Researcher: The target is a PepSY domain-containing protein from Siccirubricoccus: MRIVLTFLLLLATSALAQEPAWLTPDQVRIVLQARGFTDIEGLERQGNDFVVRQAKRYGTPVRDLRLDAVTGQPREAPLLTEAQAREMLRDRGYTEVTEIGREGDTIHLRAVREGTPTEISIDARTGVVKR

The starting binder is a nanobody: QVQLQESGGGLVQPGGSLRLSCAASGRISDTAEMSWFRQAPGKEREFVATAEWASWSLFYADSVQGRFTVSRDNAKNTVYLQMNSLKPEDTAVYYCAILQNYRPRKLIIYWGQGTQVTVSS

Structure prediction before any mutation:
């Protein structure tokens, strides 16, 4: 009886230690697609990260992308330049894009959308629009 | 917390139009992304379009660019997919999804049940 109980306790603790709330590879692919990534190659989990060896973002090659495996957010992506942000936003229907400033990981821009002047904020690493 | 309900699918001739609706209940974060995906029988799920909730930044798959338009009714928390110049290749079950991060560290992907679109000559 003690041996059986010991095995059950050991199995329970091992299973709990190895199953954190990581996203699945399919969920990460969905996140990437929703953020403008195409041609995704070499997606795999490395610890608490997912790594993408190569992809395209809005048609531009990206290599060695690293994402938080729990949130799907990029960890070490380079900051977008104004030119890259302008190109990305143009593909999303924004024109006349001008950077007006940066605060931390946020880029503030002025643009025109559907004929209407607007101001937007984006994440400087992912390009995701913020409020 | 978020529930999604698609509607508006149906049978249409090539060259025709349909408008899909995705009604969301619950609170949608300003950083959320609303996306449309589709899946044809025997094929993998395919990205169609995405909209960032707060800015209303849109991105379309190449296969639908210029034919499909995403719009919304903010008062009703409803997103629309206007599909014009439909082709047989557009035949699929269409799904809406909301991708929403929560504190302290969690991403949830909410899916609707899907709505069938059939483009038949």

Where do they meet?

Modeller: Structures and binding effects here are computed predictions, not measurements. Numbering is sequential along each chain. Binder F37, F47, L99, I109 and W111 cover a target helix bearing I30, V31, Q33 and A34, while binder L107 rests against target L23 and T71. Binder E33, R45 and R105 form salt bridges with target R35, D26 and D68, respectively. This design is our first reference, meaning the best so far.

Researcher: Does L to P at position 107 outperform the reference?

Modeller: No, it is predicted to underperform badly. The CDR3 leucine lies against target L23 and T71, and proline yields no reliable pose. It may constrain this loop unfavorably.

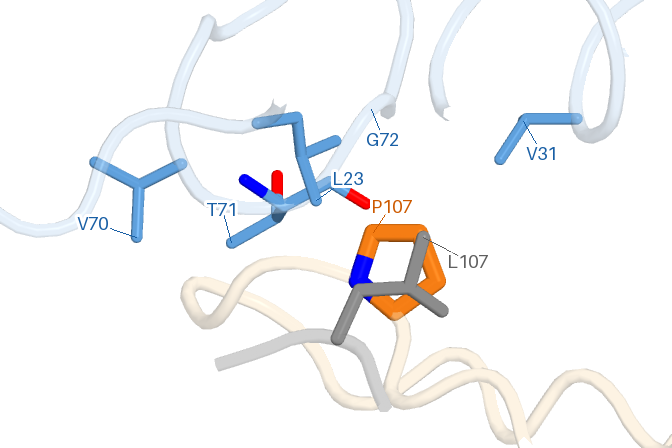
L to P at position 107 near target L23 and T71, with the old side chain gray, the new orange and target residues blue. Dashes in these pictures mark polar contacts in a single prediction; some don't hold up in repeat predictions, and the text doesn't count them.

Researcher: Are S to Q at position 57 and L to P at 58 an improvement?

Modeller: Yes, a predicted improvement, and the new reference. Neither CDR2 position had a steady contact. Now binder Q57 grazes target V129, P58 still has none, and the pose shifts, with binder F47 replacing T50 in packing against target A34. These contacts don't clearly explain the gain.

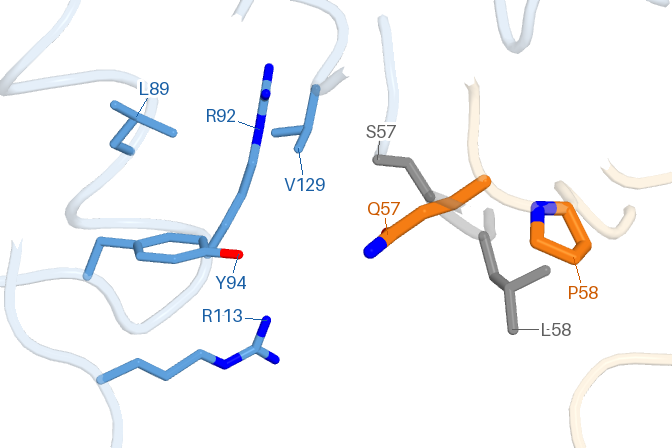
S to Q at position 57 and L to P at 58, with target R92 and V129.

Researcher: Is I to Y at position 109 likely to hurt?

Modeller: Yes, severely, the prediction says. This CDR3 isoleucine fits against target Q27 and I30, and the variant cannot be placed confidently. Tyrosine may be too bulky there.

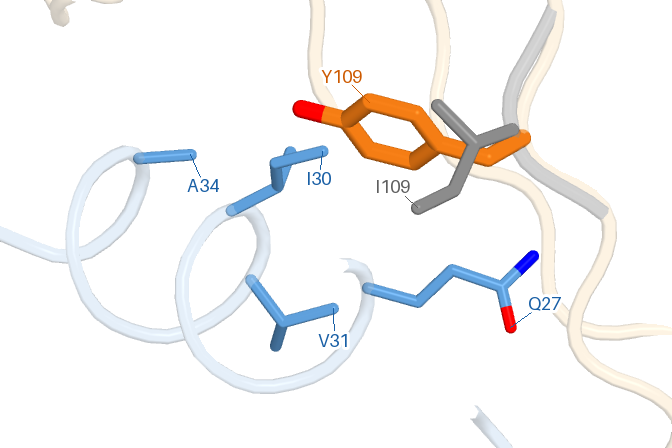
I to Y at position 109, with target Q27 and I30.

Researcher: What is expected from S to N at position 35, F to E at 59, L to W at 99 and R to W at 105?

Modeller: Much weaker predicted binding, with no dependable pose. Binder F59 had covered target G36 and Y58, L99 met target V31, and R105 paired with target D68. Altered charge or added bulk could be responsible.

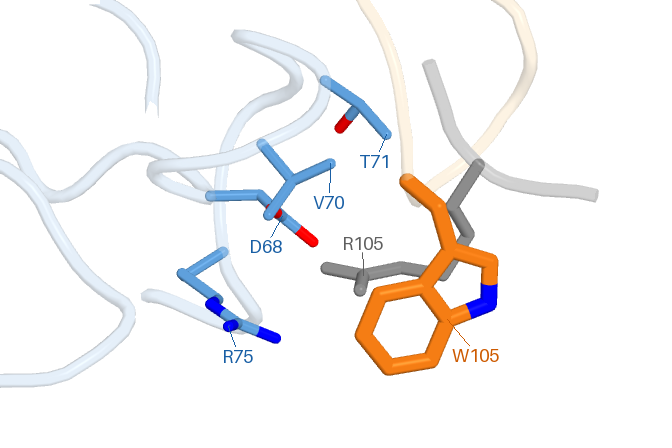
R to W at position 105, with target D68 and V70.

Researcher: Does combining S to F at position 35, T to E at 50, L to F at 107 and I to T at 109 beat the reference?

Modeller: No, modelled binding falls far short, and the pose is uncertain. Binder S35 and T50 sit by target A34, where larger residues may crowd the helix. Packing by binder L107 and I109 may also suffer.

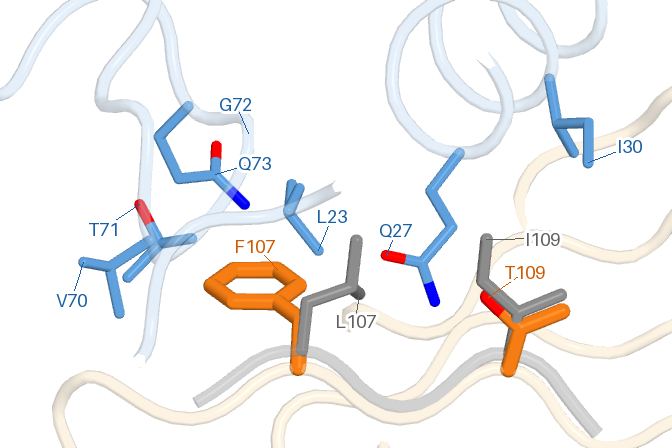
L to F at position 107 and I to T at 109, with target L23 and I30.

Researcher: Are R to K at position 103 and K to R at 106 an improvement?

Modeller: No, a large predicted step backward. Binder position 103 still lacks steady contacts. Binder R106 packs against target A21 and V70, where lysine only brushed the surface, but binder R105 loses target D68, V70 and T71. Preserving charge need not preserve a loop's contacts.

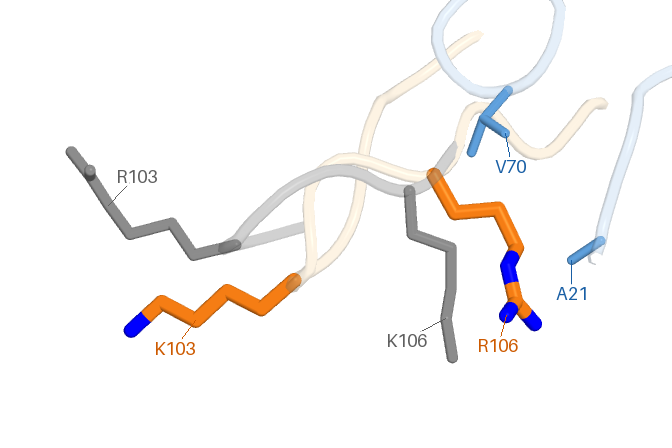
R to K at position 103 and K to R at 106, with target A21 and V70.

Researcher: Would L to I at position 99, Y to P at 102, P to G at 104 and K to R at 106 hurt?

Modeller: No, they are predicted to help, and all enter the reference. Binder R106 now hydrogen-bonds to the backbone of target A21 and W22. Binder I99 keeps target V31, which binder L107 also reaches, and G104 brushes target T71. Binder P102, without steady contacts, may reshape CDR3. Binder R105 loses the same partners as last round, so that loss alone doesn't decide the outcome.

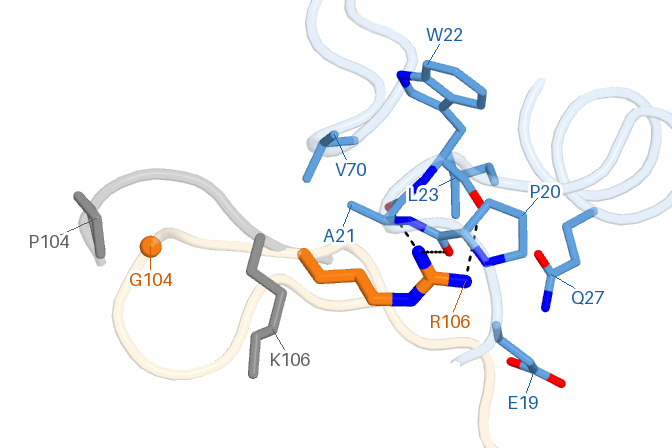
K to R at position 106 and P to G at 104, with target A21, W22 and V70.

Researcher: What should E to T at position 33, I to M at 99, R to N at 106 and L to N at 107 do?

Modeller: They are expected to diminish binding sharply, with no credible pose. They remove the side chains that paired with target R35, bonded to target A21 and W22, and covered target L23. No single cause is isolated.

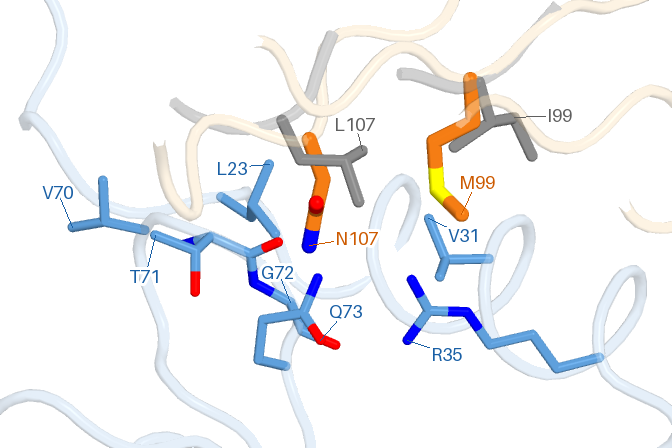
L to N at position 107 and I to M at 99, with target L23 and V31.

Researcher: Does L to P at position 107 outperform the present reference?

Modeller: Yes, it is predicted to, and becomes the reference. Proline keeps leucine's packing against target L23, V31 and T71, without the backbone hydrogen bond to target V70. The pose shifts: binder F37 gains target Q33, F47 gains target T38, and E33 trades its salt bridge for target A34. This substitution fared badly earlier, so the intervening changes, perhaps those in CDR3, seem to accommodate it.

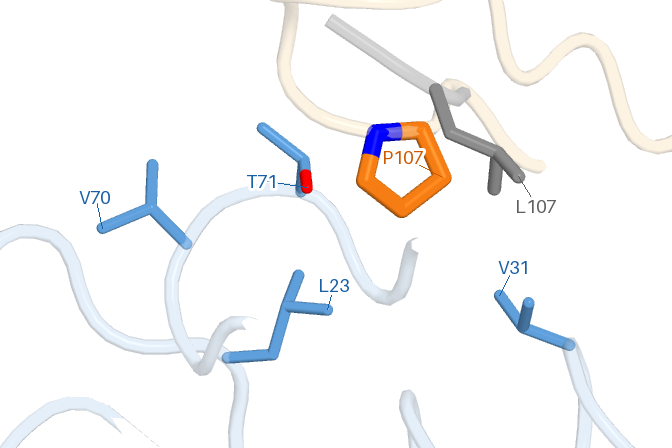
L to P at position 107, with target L23, V31 and T71.

Researcher: Are N to D at position 101, R to K at 103, G to L at 104 and R to F at 106 an improvement?

Modeller: No, a major predicted setback, with the pose unresolved. In the reference, binder N101 hydrogen-bonds to target R35, T71 and Q73, R103 to the backbone of target P78 and R125, and G104 to that of target T126. The substitutions plausibly disrupt this network.

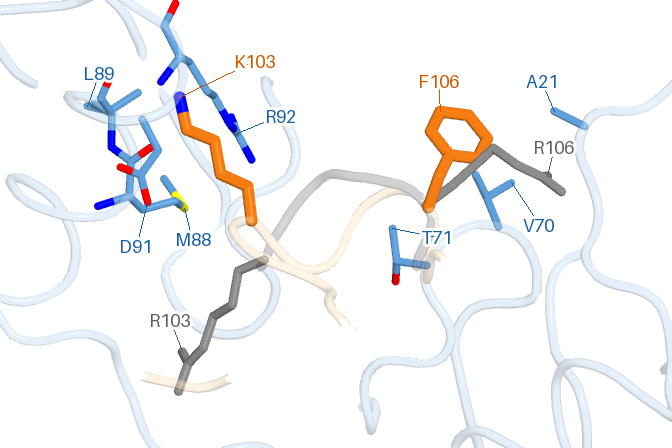
R to K at position 103 and R to F at 106, with target A21, V70 and R92.

Researcher: Are S to P at position 35, I to F at 99, R to N at 106 and P to N at 107 likely to hurt?

Modeller: Yes, predicted binding drops steeply, and no convincing pose emerges. Phenylalanine may crowd target I30 and A34, where isoleucine fitted, and asparagine may suit target L23 and V31 poorly.

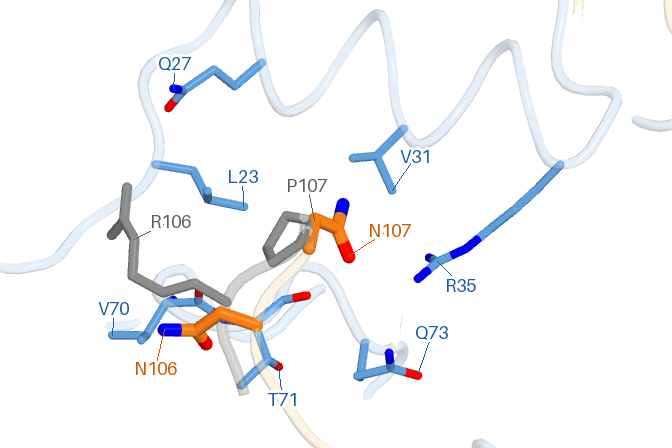
P to N at position 107 and R to N at 106, with target L23, V31 and V70.

Researcher: What is the expected effect of E to P at position 33?

Modeller: Greatly diminished binding is expected, without a reliable pose. This CDR1 glutamate only packs against target A34 in the reference, so backbone distortion is a likelier cause than lost charge pairing.

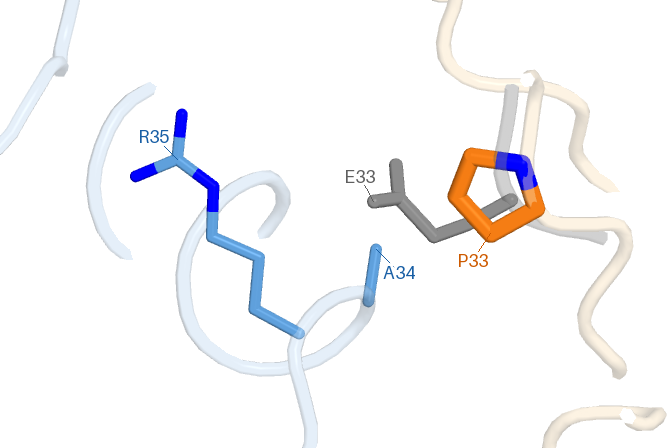
E to P at position 33, with target A34 and R35.

Researcher: Does R to L at position 106 outperform the reference?

Modeller: No, it is modelled as far worse. Leucine touches target A21, W22, L23 and V70, and binder E33 regains its salt bridge. However, arginine's hydrogen bond to target A21 disappears, as do binder N101's backbone bond to target Q73 and some packing elsewhere. The new contacts apparently cannot compensate.

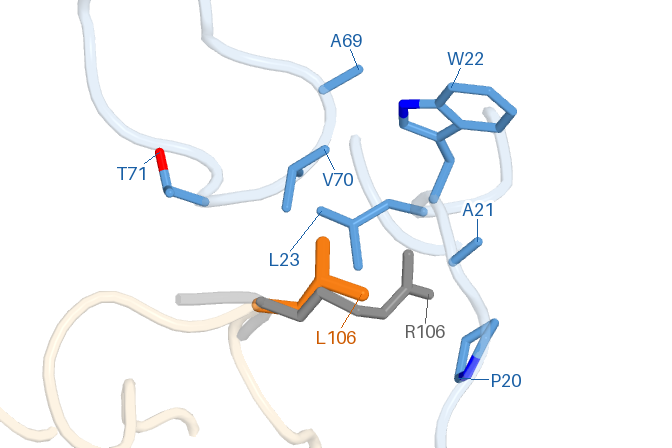
R to L at position 106, with target A21, W22, L23 and V70.

Researcher: Do S to K at position 35, F to Y at 59, P to F at 102 and R to H at 103 improve on the reference?

Modeller: No, predicted binding is much poorer and placement uncertain. Lysine may not fit where serine skimmed target A34, and histidine may miss arginine's backbone partners, target P78 and R125.

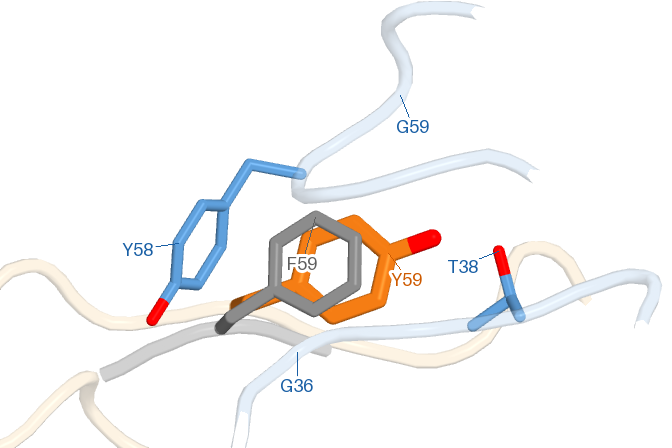
F to Y at position 59, with target G36, T38 and Y58.

Researcher: Is P to D at position 107 likely to hurt?

Modeller: Yes, a large loss is predicted, with no trustworthy pose. Proline covered target L23 and V31, where burying a charge is probably costly.

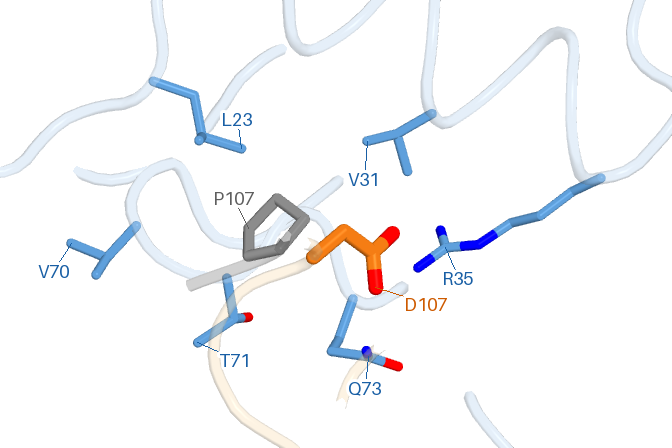
P to D at position 107, with target L23 and V31.

Researcher: What is expected from P to T at position 107?

Modeller: Much weaker computed binding. Threonine keeps target L23 and T71, adding a hydrogen bond to the latter's backbone, but loses target V31. The pose shifts, separating binder F47 from target T38 and binder I99 from target I30. That lost packing may outweigh binder E33's restored salt bridge.

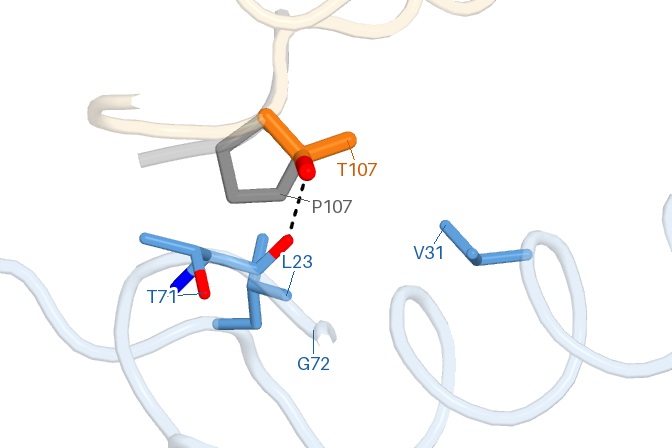
P to T at position 107, with target L23, V31 and T71.

Researcher: Do F to L at position 59 and I to L at 109 outperform the reference?

Modeller: No, they are predicted to underperform heavily, leaving the pose in doubt. Binder F59 lay across target G36, T38 and Y58, and I109 against target Q27 and I30. Both positions stay hydrophobic, suggesting that shape matters at one or both.

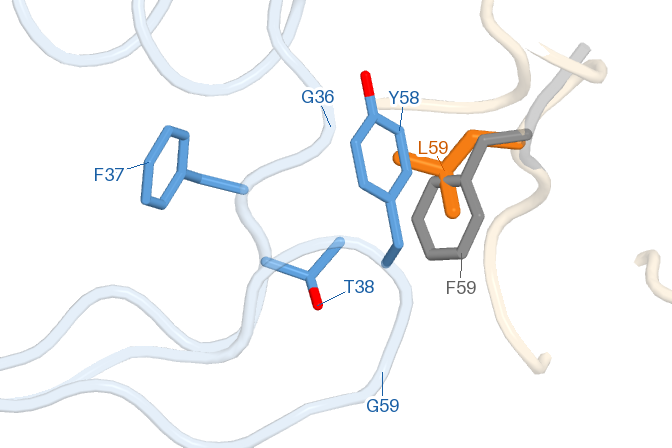
F to L at position 59, with target G36, T38 and Y58.

Researcher: Which design is best overall?

Modeller: The one from round nine, which retains the substitutions of rounds two and seven and is predicted to bind far better than the start: QVQLQESGGGLVQPGGSLRLSCAASGRISDTAEMSWFRQAPGKEREFVATAEWASWQPFYADSVQGRFTVSRDNAKNTVYLQMNSLKPEDTAVYYCAIIQNPRGRRPIIYWGQGTQVTVSS

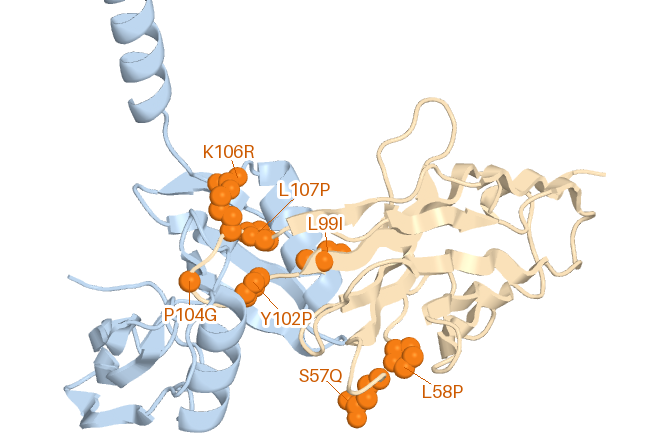
The final complex, with the target pale blue, the binder pale orange and side chains differing from the start as orange spheres.

Researcher: What does this target want from a binder?

Modeller: The predictions favor close hydrophobic packing on the target helix from binder F37, F47, I99, I109 and W111, flanked by aromatic F59 against target Y58 and positive R45 against target D26. In CDR3 they favor hydrogen bonding from N101, R103, G104 and R106, largely to the target's backbone, though several of these preferences rest on contacts or grouped substitutions only. Binder position 107 does best with a nonpolar side chain, with proline favored only after the other changes. The predictions disfavor aspartate or threonine there, tyrosine at 109, proline at 33 and leucine at 106.